Editing a nanobody against Neptunomonas cytochrome c

An arginine on a loop of Neptunomonas cytochrome c was the landmark of this binding site, contacted by several nanobody residues at once. All structures and binding outcomes described here were computed, not measured.

Target sequence: MRKLIAGIVFFMSIAGISQAEVATDDYVTYRQSVFNLMGWHFKQMGAMIQGRTDYDATEFKQRAEAVAALAQMPAEGFIPETRDTQLPHHVKPEVWYQTERFDELMQGLVVSTTELAKQAGAEDKDDLRAAFGKVARQCKSCHDRYRERM

Starting nanobody: QVQLVESGGGLVQAGGSLRLSCAASGATFLFQEMTWFRQAPGKEREFVAAVSLDGRSTTYLPSVKGRFTISRDNAKNTVYLQMSSLKPEDTAVYYCGGVENEFWGYFGLYDYWGQGTQVTVSS

The two are predicted to dock like this:
């Protein structure tokens, strides 16, 4: 990526400068960790929406914003080299062969969580429930297609 | 095919009691969470109570806490709602729902629903 300039090899320690290397199995741990964090926030938001716990608009907004930021992250962890990982996981093989559909569902999650974060703090609870419902369906659609049942 | 079948509804006077049952017929598995909902005319469906697979975790709508008790009998694959001190505002169709993964219950995404049983509380 850097241009080689002939006659200037301040080589010395260029060999000592390296990018951080990510082991293949770290990508699996990465995506699982992101989904766990998203699930943590979704469960507490869902409890408020369902009336199982009291609604707190400040908490709901903070969690919605966290989920919107997290939703952009899992795709990086789905590299082809992890298909045959020996780590425990529940990913169906179809994720590796239906990449366009998987990418569409991932983008749908980013869009729907972003919209939920914008709606959070609105006074109209019907609009909030509808926005949360879109996120919930996005989560379940991806899980039903690409995650083995436990 | 799995069906959830509610029973035990009826007409009762305020202060009275009813016991609702919901049997999961055709299932060879137990739901991770079973839940009661209710819907009064012109209102949205409302969460009432939920119970975990082992029966030890229960959650209640605040307005029914202390008056309603959810329980399950896994040998019969049945969930119950014992309702006491009934009030006219408890009048609704009561539905049971079941999920194979309790996480989806927090989203209101139940895999199976019953047809409902009418509860009418007269003053």
């Amino acid at each position: 990526m850097r241009k080689l300039i002939a006659g200037i090899v301040f080589f010395m320690s260029i060999a000592g400068i390296s990018q951080a290397e990510v082991a293949t199995d770290d990508y699996v741990t990465y995506r699982q960790s992101v989904f766990n964090l998203m699930g943590w926030h979704f469960k507490q938001m869902g409890a408020m929406i369902q009336g199982r716990t009291d609604y707190d608009a400040t908490e709901f907004k903070q969690r919605a914003e966290a989920v919107a930021a997290l939703a952009q992250m899992p795709a990086e962890g789905f590299i082809p080299e992890t298909r045959d990982t020996q780590l425990p996981h529940h990913v169906k093989p179809e994720v590796w062969y239906q990449t366009e559909r998987f990418d569409e569902l991932m983008q749908g999650l980013v869009v729907s969580t972003t919209e939920l974060a914008k709606q959070a703090g609105a006074e109209d609870k019907d609009d909030l429930r509808a926005a949360f419902g879109k996120v919930a369906r996005q989560c379940k659609s991806c899980h039903d297609r690409y995650r083995e049942r436990m | 095919q799995v069906q959830l079948v509610e029973s035990g509804g009826g007409l009762v006077q305020a202060g009275g009691s009813l016991r609702l049952s919901c049997a999961a017929s055709g299932a060879t598995f137990l739901f991770q969470e079973m839940t009661w909902f209710r819907q009064a005319p012109g209102k949205e469906r409302e969460f009432v109570a939920a119970v975990s697979l082992d029966g030890r975790s229960t959650t209640y709508l605040p307005s029914v806490k202390g008056r309603f008790t959810i329980s399950r009998d896994n040998a019969k694959n049945t969930v119950y709602l014992q309702m006491s001190s009934l009030k006219p505002e408890d009048t609704a169709v009561y539905y049971c729902g079941g999920v194979e993964n309790e996480f989806w219950g927090y989203f209101g995404l139940y895999d199976y629903w019953g047809q409902g049983t009418q509860v009418t509380v007269s003053s």

Residues are numbered sequentially along each chain, without antibody numbering conventions. That arginine, the target's Arg52, initially met the binder's Glu33, Phe47, Gly105, Tyr106 and Tyr110. Most other contacts joined the binder's CDR3 loop to two helical stretches of the target, around Lys43 and Lys140. Each mutant was compared with the parent sequence, the best design up to that point.

Mutant 1. The model suggested that E100R, Y106I and G108A together hindered recognition of the target. In the parent's CDR3, Glu100 paired with the target's Arg149, Tyr106 lay against Lys43, Ala47 and Arg52, and Gly108 grazed Gln50. The mutant could not be placed reliably. Charge repulsion and the missing ring were both plausible causes.

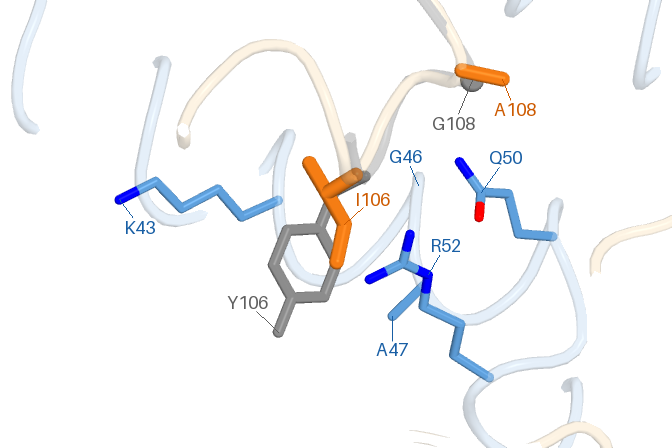
Y106I and G108A near the target's Lys43, Ala47, Gln50 and Arg52, with old side chains gray, new ones orange and target residues blue. These views use one predicted model apiece and draw its polar contacts as dashes; a bond that most other predictions lack is treated as absent in the text.

Mutant 2. Bearing E100P alone, the binder was predicted to bind less strongly. No dependable complex emerged. Proline could not form the salt bridge to the target's Arg149, but its rigid backbone may also have distorted CDR3.

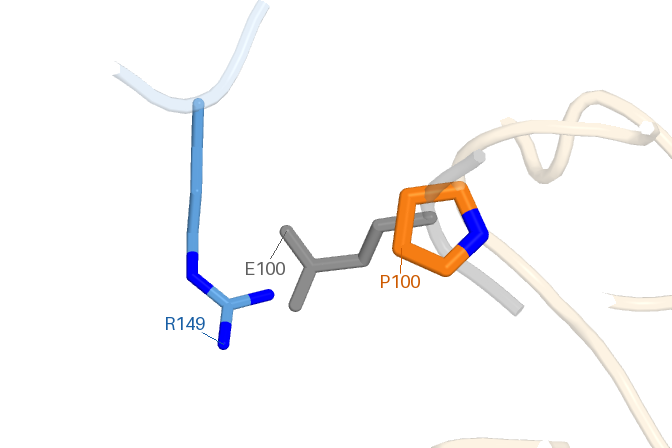
E100P beside the target's Arg149.

Mutant 3. I'd call F103H a predicted winner, and it entered the parent sequence. The binder's Phe103 had rested on the target's Gly39 and Lys43, whereas histidine made no lasting contact. Meanwhile, the binder's Phe107 traded Phe132 and Ala136 for Lys43 and Cys139. These contacts did not clearly explain the gain.

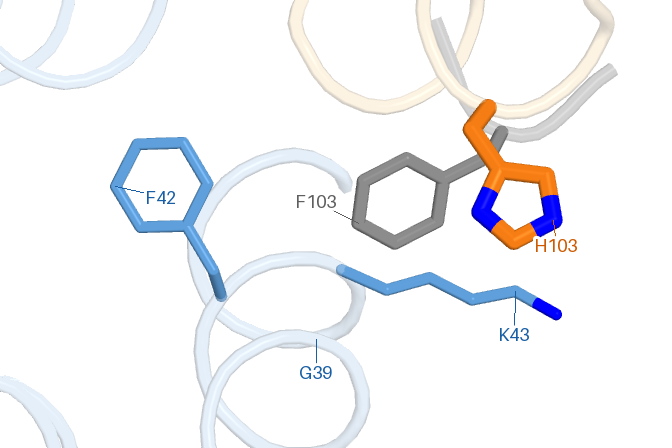
F103H near the target's Gly39, Phe42 and Lys43.

Mutant 4. Note: W104F was expected to leave the complex about as strong as before. The smaller ring kept the target's Lys140 and His143 but lost Cys139, suggesting that tryptophan's extra bulk added little. The parent stayed.

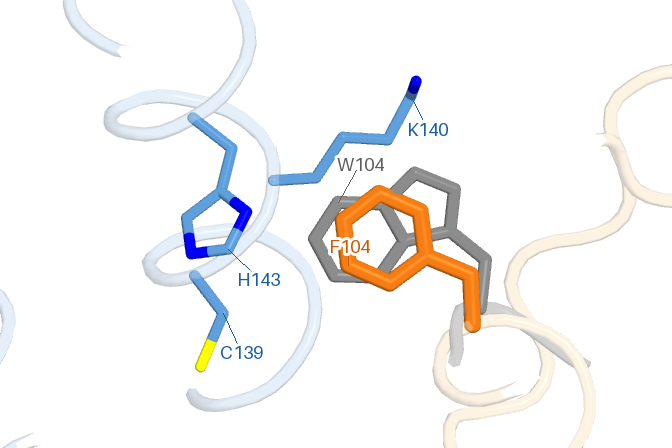
W104F against the target's Cys139, Lys140 and His143.

Mutant 5. For G105S with F107M, the model pointed to poorer recognition. The binder's Gly105 had hydrogen-bonded through its backbone to the target's Gln50 and Arg52; serine kept only Gln50. Methionine at 107 retained Phe42 and Cys139 and exchanged Lys43 for Ala136. Losing either the Arg52 bond or the flat ring could have been responsible.

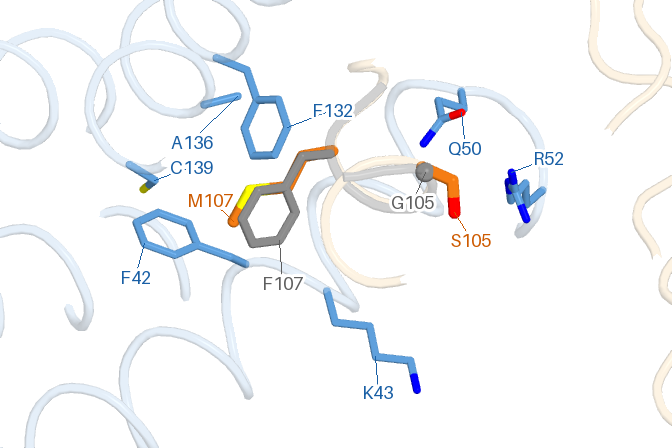
G105S and F107M near the target's Phe42, Gln50, Arg52 and Cys139.

Mutant 6. With D54S and L109D, the binder was predicted to bind far less strongly. Its placement became uncertain. Asp54, in CDR2, had no regular target contact, while Leu109 had covered the target's Ala136 and Lys140. Putting a charge into that nonpolar contact was the likelier problem, even with a lysine nearby.

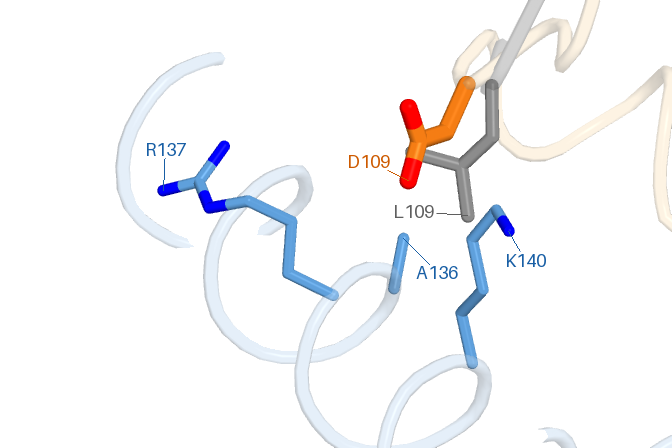
L109D near the target's Ala136, Arg137 and Lys140.

Mutant 7. I'd call H103L with G108N a big winner in the prediction, and both edits were carried forward. Leucine restored contact with the target's Lys43, whose long hydrocarbon stem suits a nonpolar partner. Asn108, like glycine, only brushed Gln50. The binder's Glu102 gained a salt bridge to Lys43, while Phe107 left that lysine and regained Phe132 and Ala136. Tyr106 lost a backbone bond to Gln50. The loop seemed better seated overall, though neither edit could be credited alone.

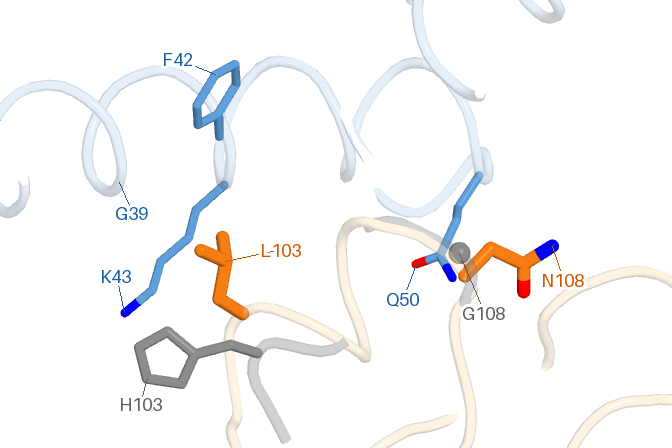
H103L and G108N near the target's Phe42, Lys43 and Gln50.

Mutant 8. L109Y was expected to weaken the complex. Tyrosine kept leucine's contacts with the target's Ala136 and Lys140 and added Arg137, and the binder's Asn108 gained a hydrogen bond to Gln50. However, the binder's Asp111 lost its salt bridge to Lys140. The larger ring may have disturbed a pairing worth more than the additions.

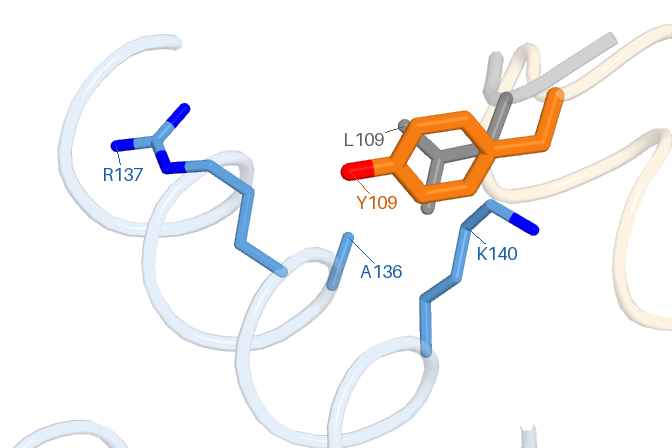
L109Y against the target's Ala136, Arg137 and Lys140.

Mutant 9. The model suggested that A50G, G105R and F107P severely hindered recognition. No trustworthy arrangement was found. The binder's Ala50, in CDR2, had only skimmed the target's Arg52. More probably, the damage came from placing a positive charge at 105 beside Arg52, or from removing the Phe107 ring from the target's Phe42, Phe132, Ala136 and Cys139.

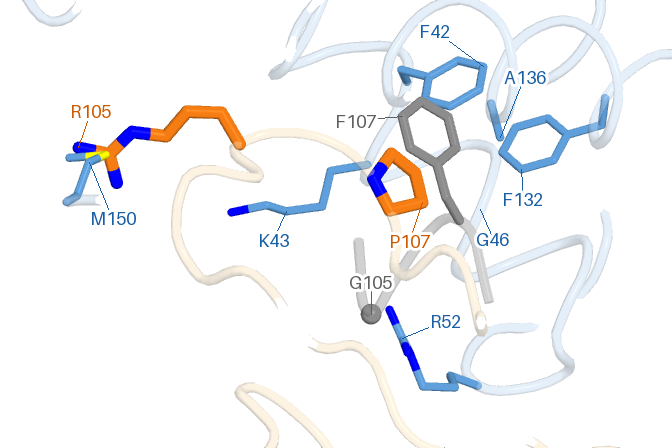
G105R and F107P near the target's Phe42, Arg52, Phe132 and Ala136.

Mutant 10. Carrying F29G and Y106F, the binder had lower predicted affinity. Position 29, in CDR1, made no sustained contact either way. Tyr106 had spanned the target's Lys43, Gly46, Ala47 and Arg52; phenylalanine kept only Lys43 and added a backbone bond to Gln50. The Glu102 salt bridge and the Gly105 bond to Arg52 also disappeared. Tyrosine's hydroxyl may have helped position the loop, although F29G could have acted indirectly.

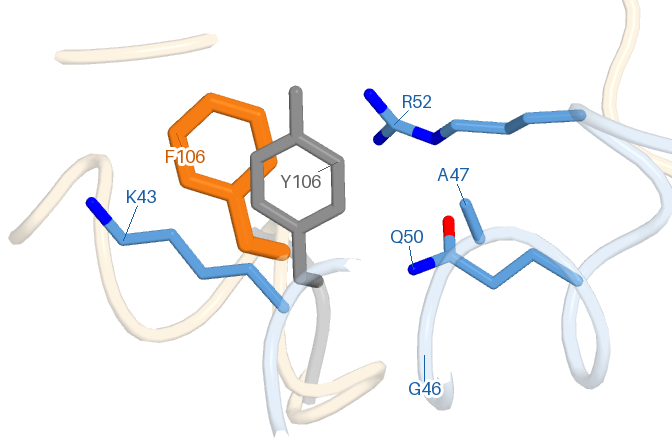
Y106F near the target's Lys43, Gly46, Ala47 and Arg52.

Mutant 11. I'd call F31L, N101D and W104F a winning combination for predicted binding, and all three joined the parent sequence. Position 31, in CDR1, stayed without steady contact, and Phe104 matched tryptophan's contacts. Asn101 had just reached the target's His143, whereas aspartate formed a salt bridge with Arg147. The binder's Asn108 and Tyr110 also gained hydrogen bonds to Gln50. Since W104F had been neutral earlier, the new charge pair was an appealing but unproven explanation.

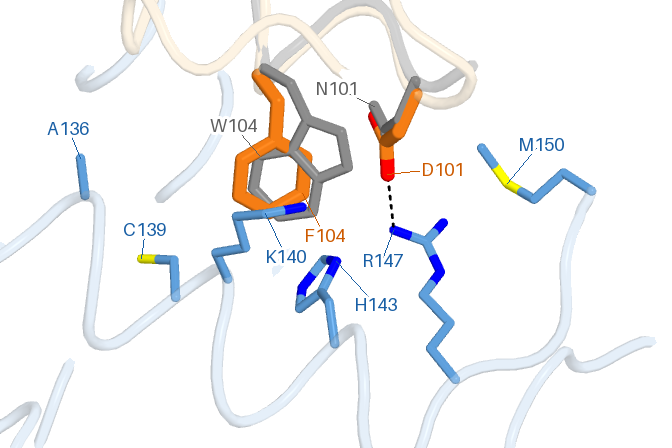
N101D and W104F near the target's Cys139, Lys140, His143 and Arg147.

Mutant 12. Note: G105D with Y110Q was expected to weaken the complex greatly. Asp105 replaced glycine's backbone bond to the target's Arg52 with a salt bridge. Gln110 lost both of tyrosine's hydrogen bonds, to Gln50 and Arg52. A complementary charge apparently could not make up for that disrupted network.

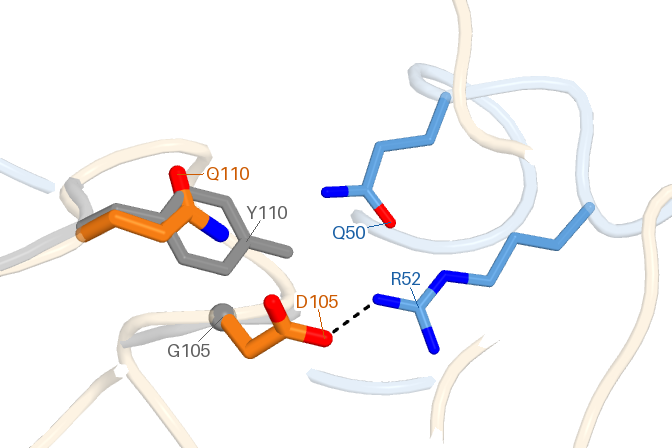
G105D and Y110Q beside the target's Gln50 and Arg52.

Mutant 13. With A50Y and F104Y, modelled recognition fell sharply. The binder's Tyr50 now pressed on the target's Arg52. Tyr104 kept Lys140 and hydrogen-bonded to His143 and Arg147, but gave up phenylalanine's packing on Cys139 and His143. Crowding at Arg52, or a hydroxyl shifting the ring at 104, might have outweighed the new bonds.

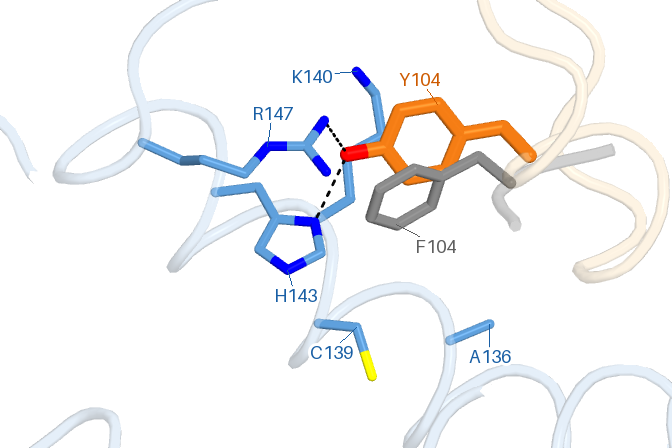
F104Y near the target's Cys139, Lys140, His143 and Arg147.

Mutant 14. Bearing T59L and N108T, the binder was predicted to bind much more weakly. Leu59, in CDR2, leaned on the target's Arg52, which threonine had hardly reached. Thr108 exchanged asparagine's hydrogen bond to Gln50 for packing on Gly46, Ile49, Gln50 and Phe132. The Glu102 salt bridge and the Gly105 bond to Arg52 were lost, so the extra packing seemed to come at the expense of polar contacts.

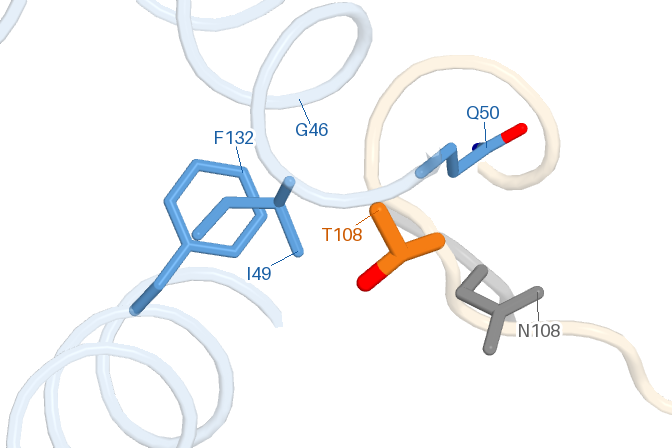
N108T among the target's Gly46, Ile49, Gln50 and Phe132.

Mutant 15. I'd call E100Y neutral for predicted binding, and the parent was retained. Tyrosine lay against the target's Arg149 in place of the salt bridge, as aromatic rings often do with arginine. The charge therefore looked dispensable, which suggested that proline's earlier cost came from backbone strain or from offering Arg149 no substitute partner.

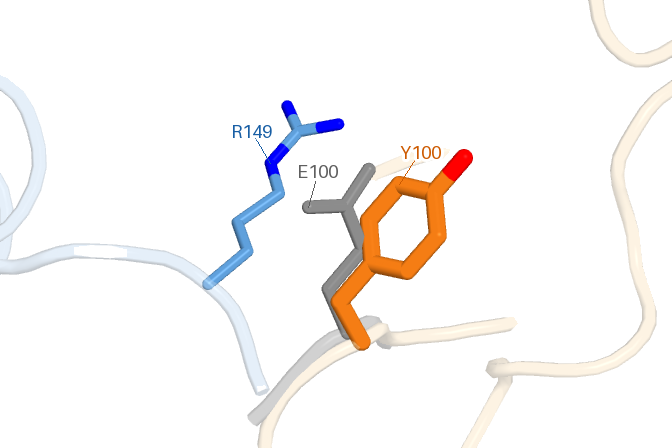
E100Y against the target's Arg149.

Mutant 16. Q32N, G105M and Y110F together were expected to leave a much weaker complex. Position 32, in CDR1, lost a marginal contact with the target's Met150. Met105 dropped the backbone bond to Arg52, and Phe110, lacking a hydroxyl, bonded to neither Gln50 nor Arg52. As in mutant 12, the losses centred on these two target residues.

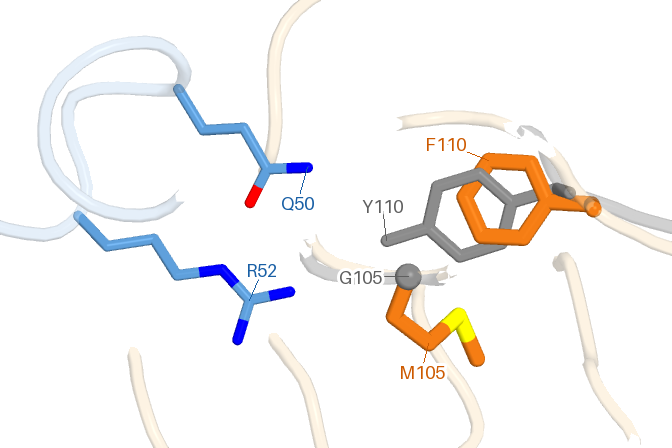
G105M and Y110F beside the target's Gln50 and Arg52.

The best design was mutant 11, which differed from the start by F31L, N101D, F103L, W104F and G108N. Its interface was modelled with confidence, and its predicted binding was far better than the starting nanobody's.

Final sequence: QVQLVESGGGLVQAGGSLRLSCAASGATFLLQEMTWFRQAPGKEREFVAAVSLDGRSTTYLPSVKGRFTISRDNAKNTVYLQMSSLKPEDTAVYYCGGVEDELFGYFNLYDYWGQGTQVTVSS

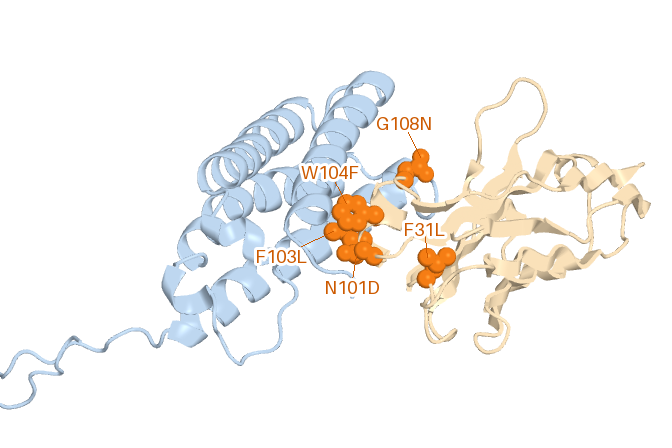
The final complex, with the target pale blue, the binder pale orange and side chains differing from the start as orange spheres.

Overall, the predictions favored a binder that met the target's Gln50 and Arg52 with the Gly105 backbone and the Tyr110 hydroxyl, supported by Asn108, Tyr106, Glu33 and Phe47. Along the helices, they favored nonpolar side chains: Leu103 on Lys43, phenylalanine or tryptophan at 104 against Lys140 and His143, Phe107 on the patch around Phe42 and Phe132, and Leu109 on Ala136. Acidic residues at binder positions 101, 102 and 111 complemented the target's Arg147, Lys43 and Lys140, while position 100 accepted glutamate or tyrosine.

The predictions argued against proline at 100 and tyrosine at 109. On the less certain evidence of combined edits, they also disfavored any side chain at 105, replacing Tyr106, Phe107 or Tyr110, a charge at 109, and added bulk or positive charge near the target's Arg52.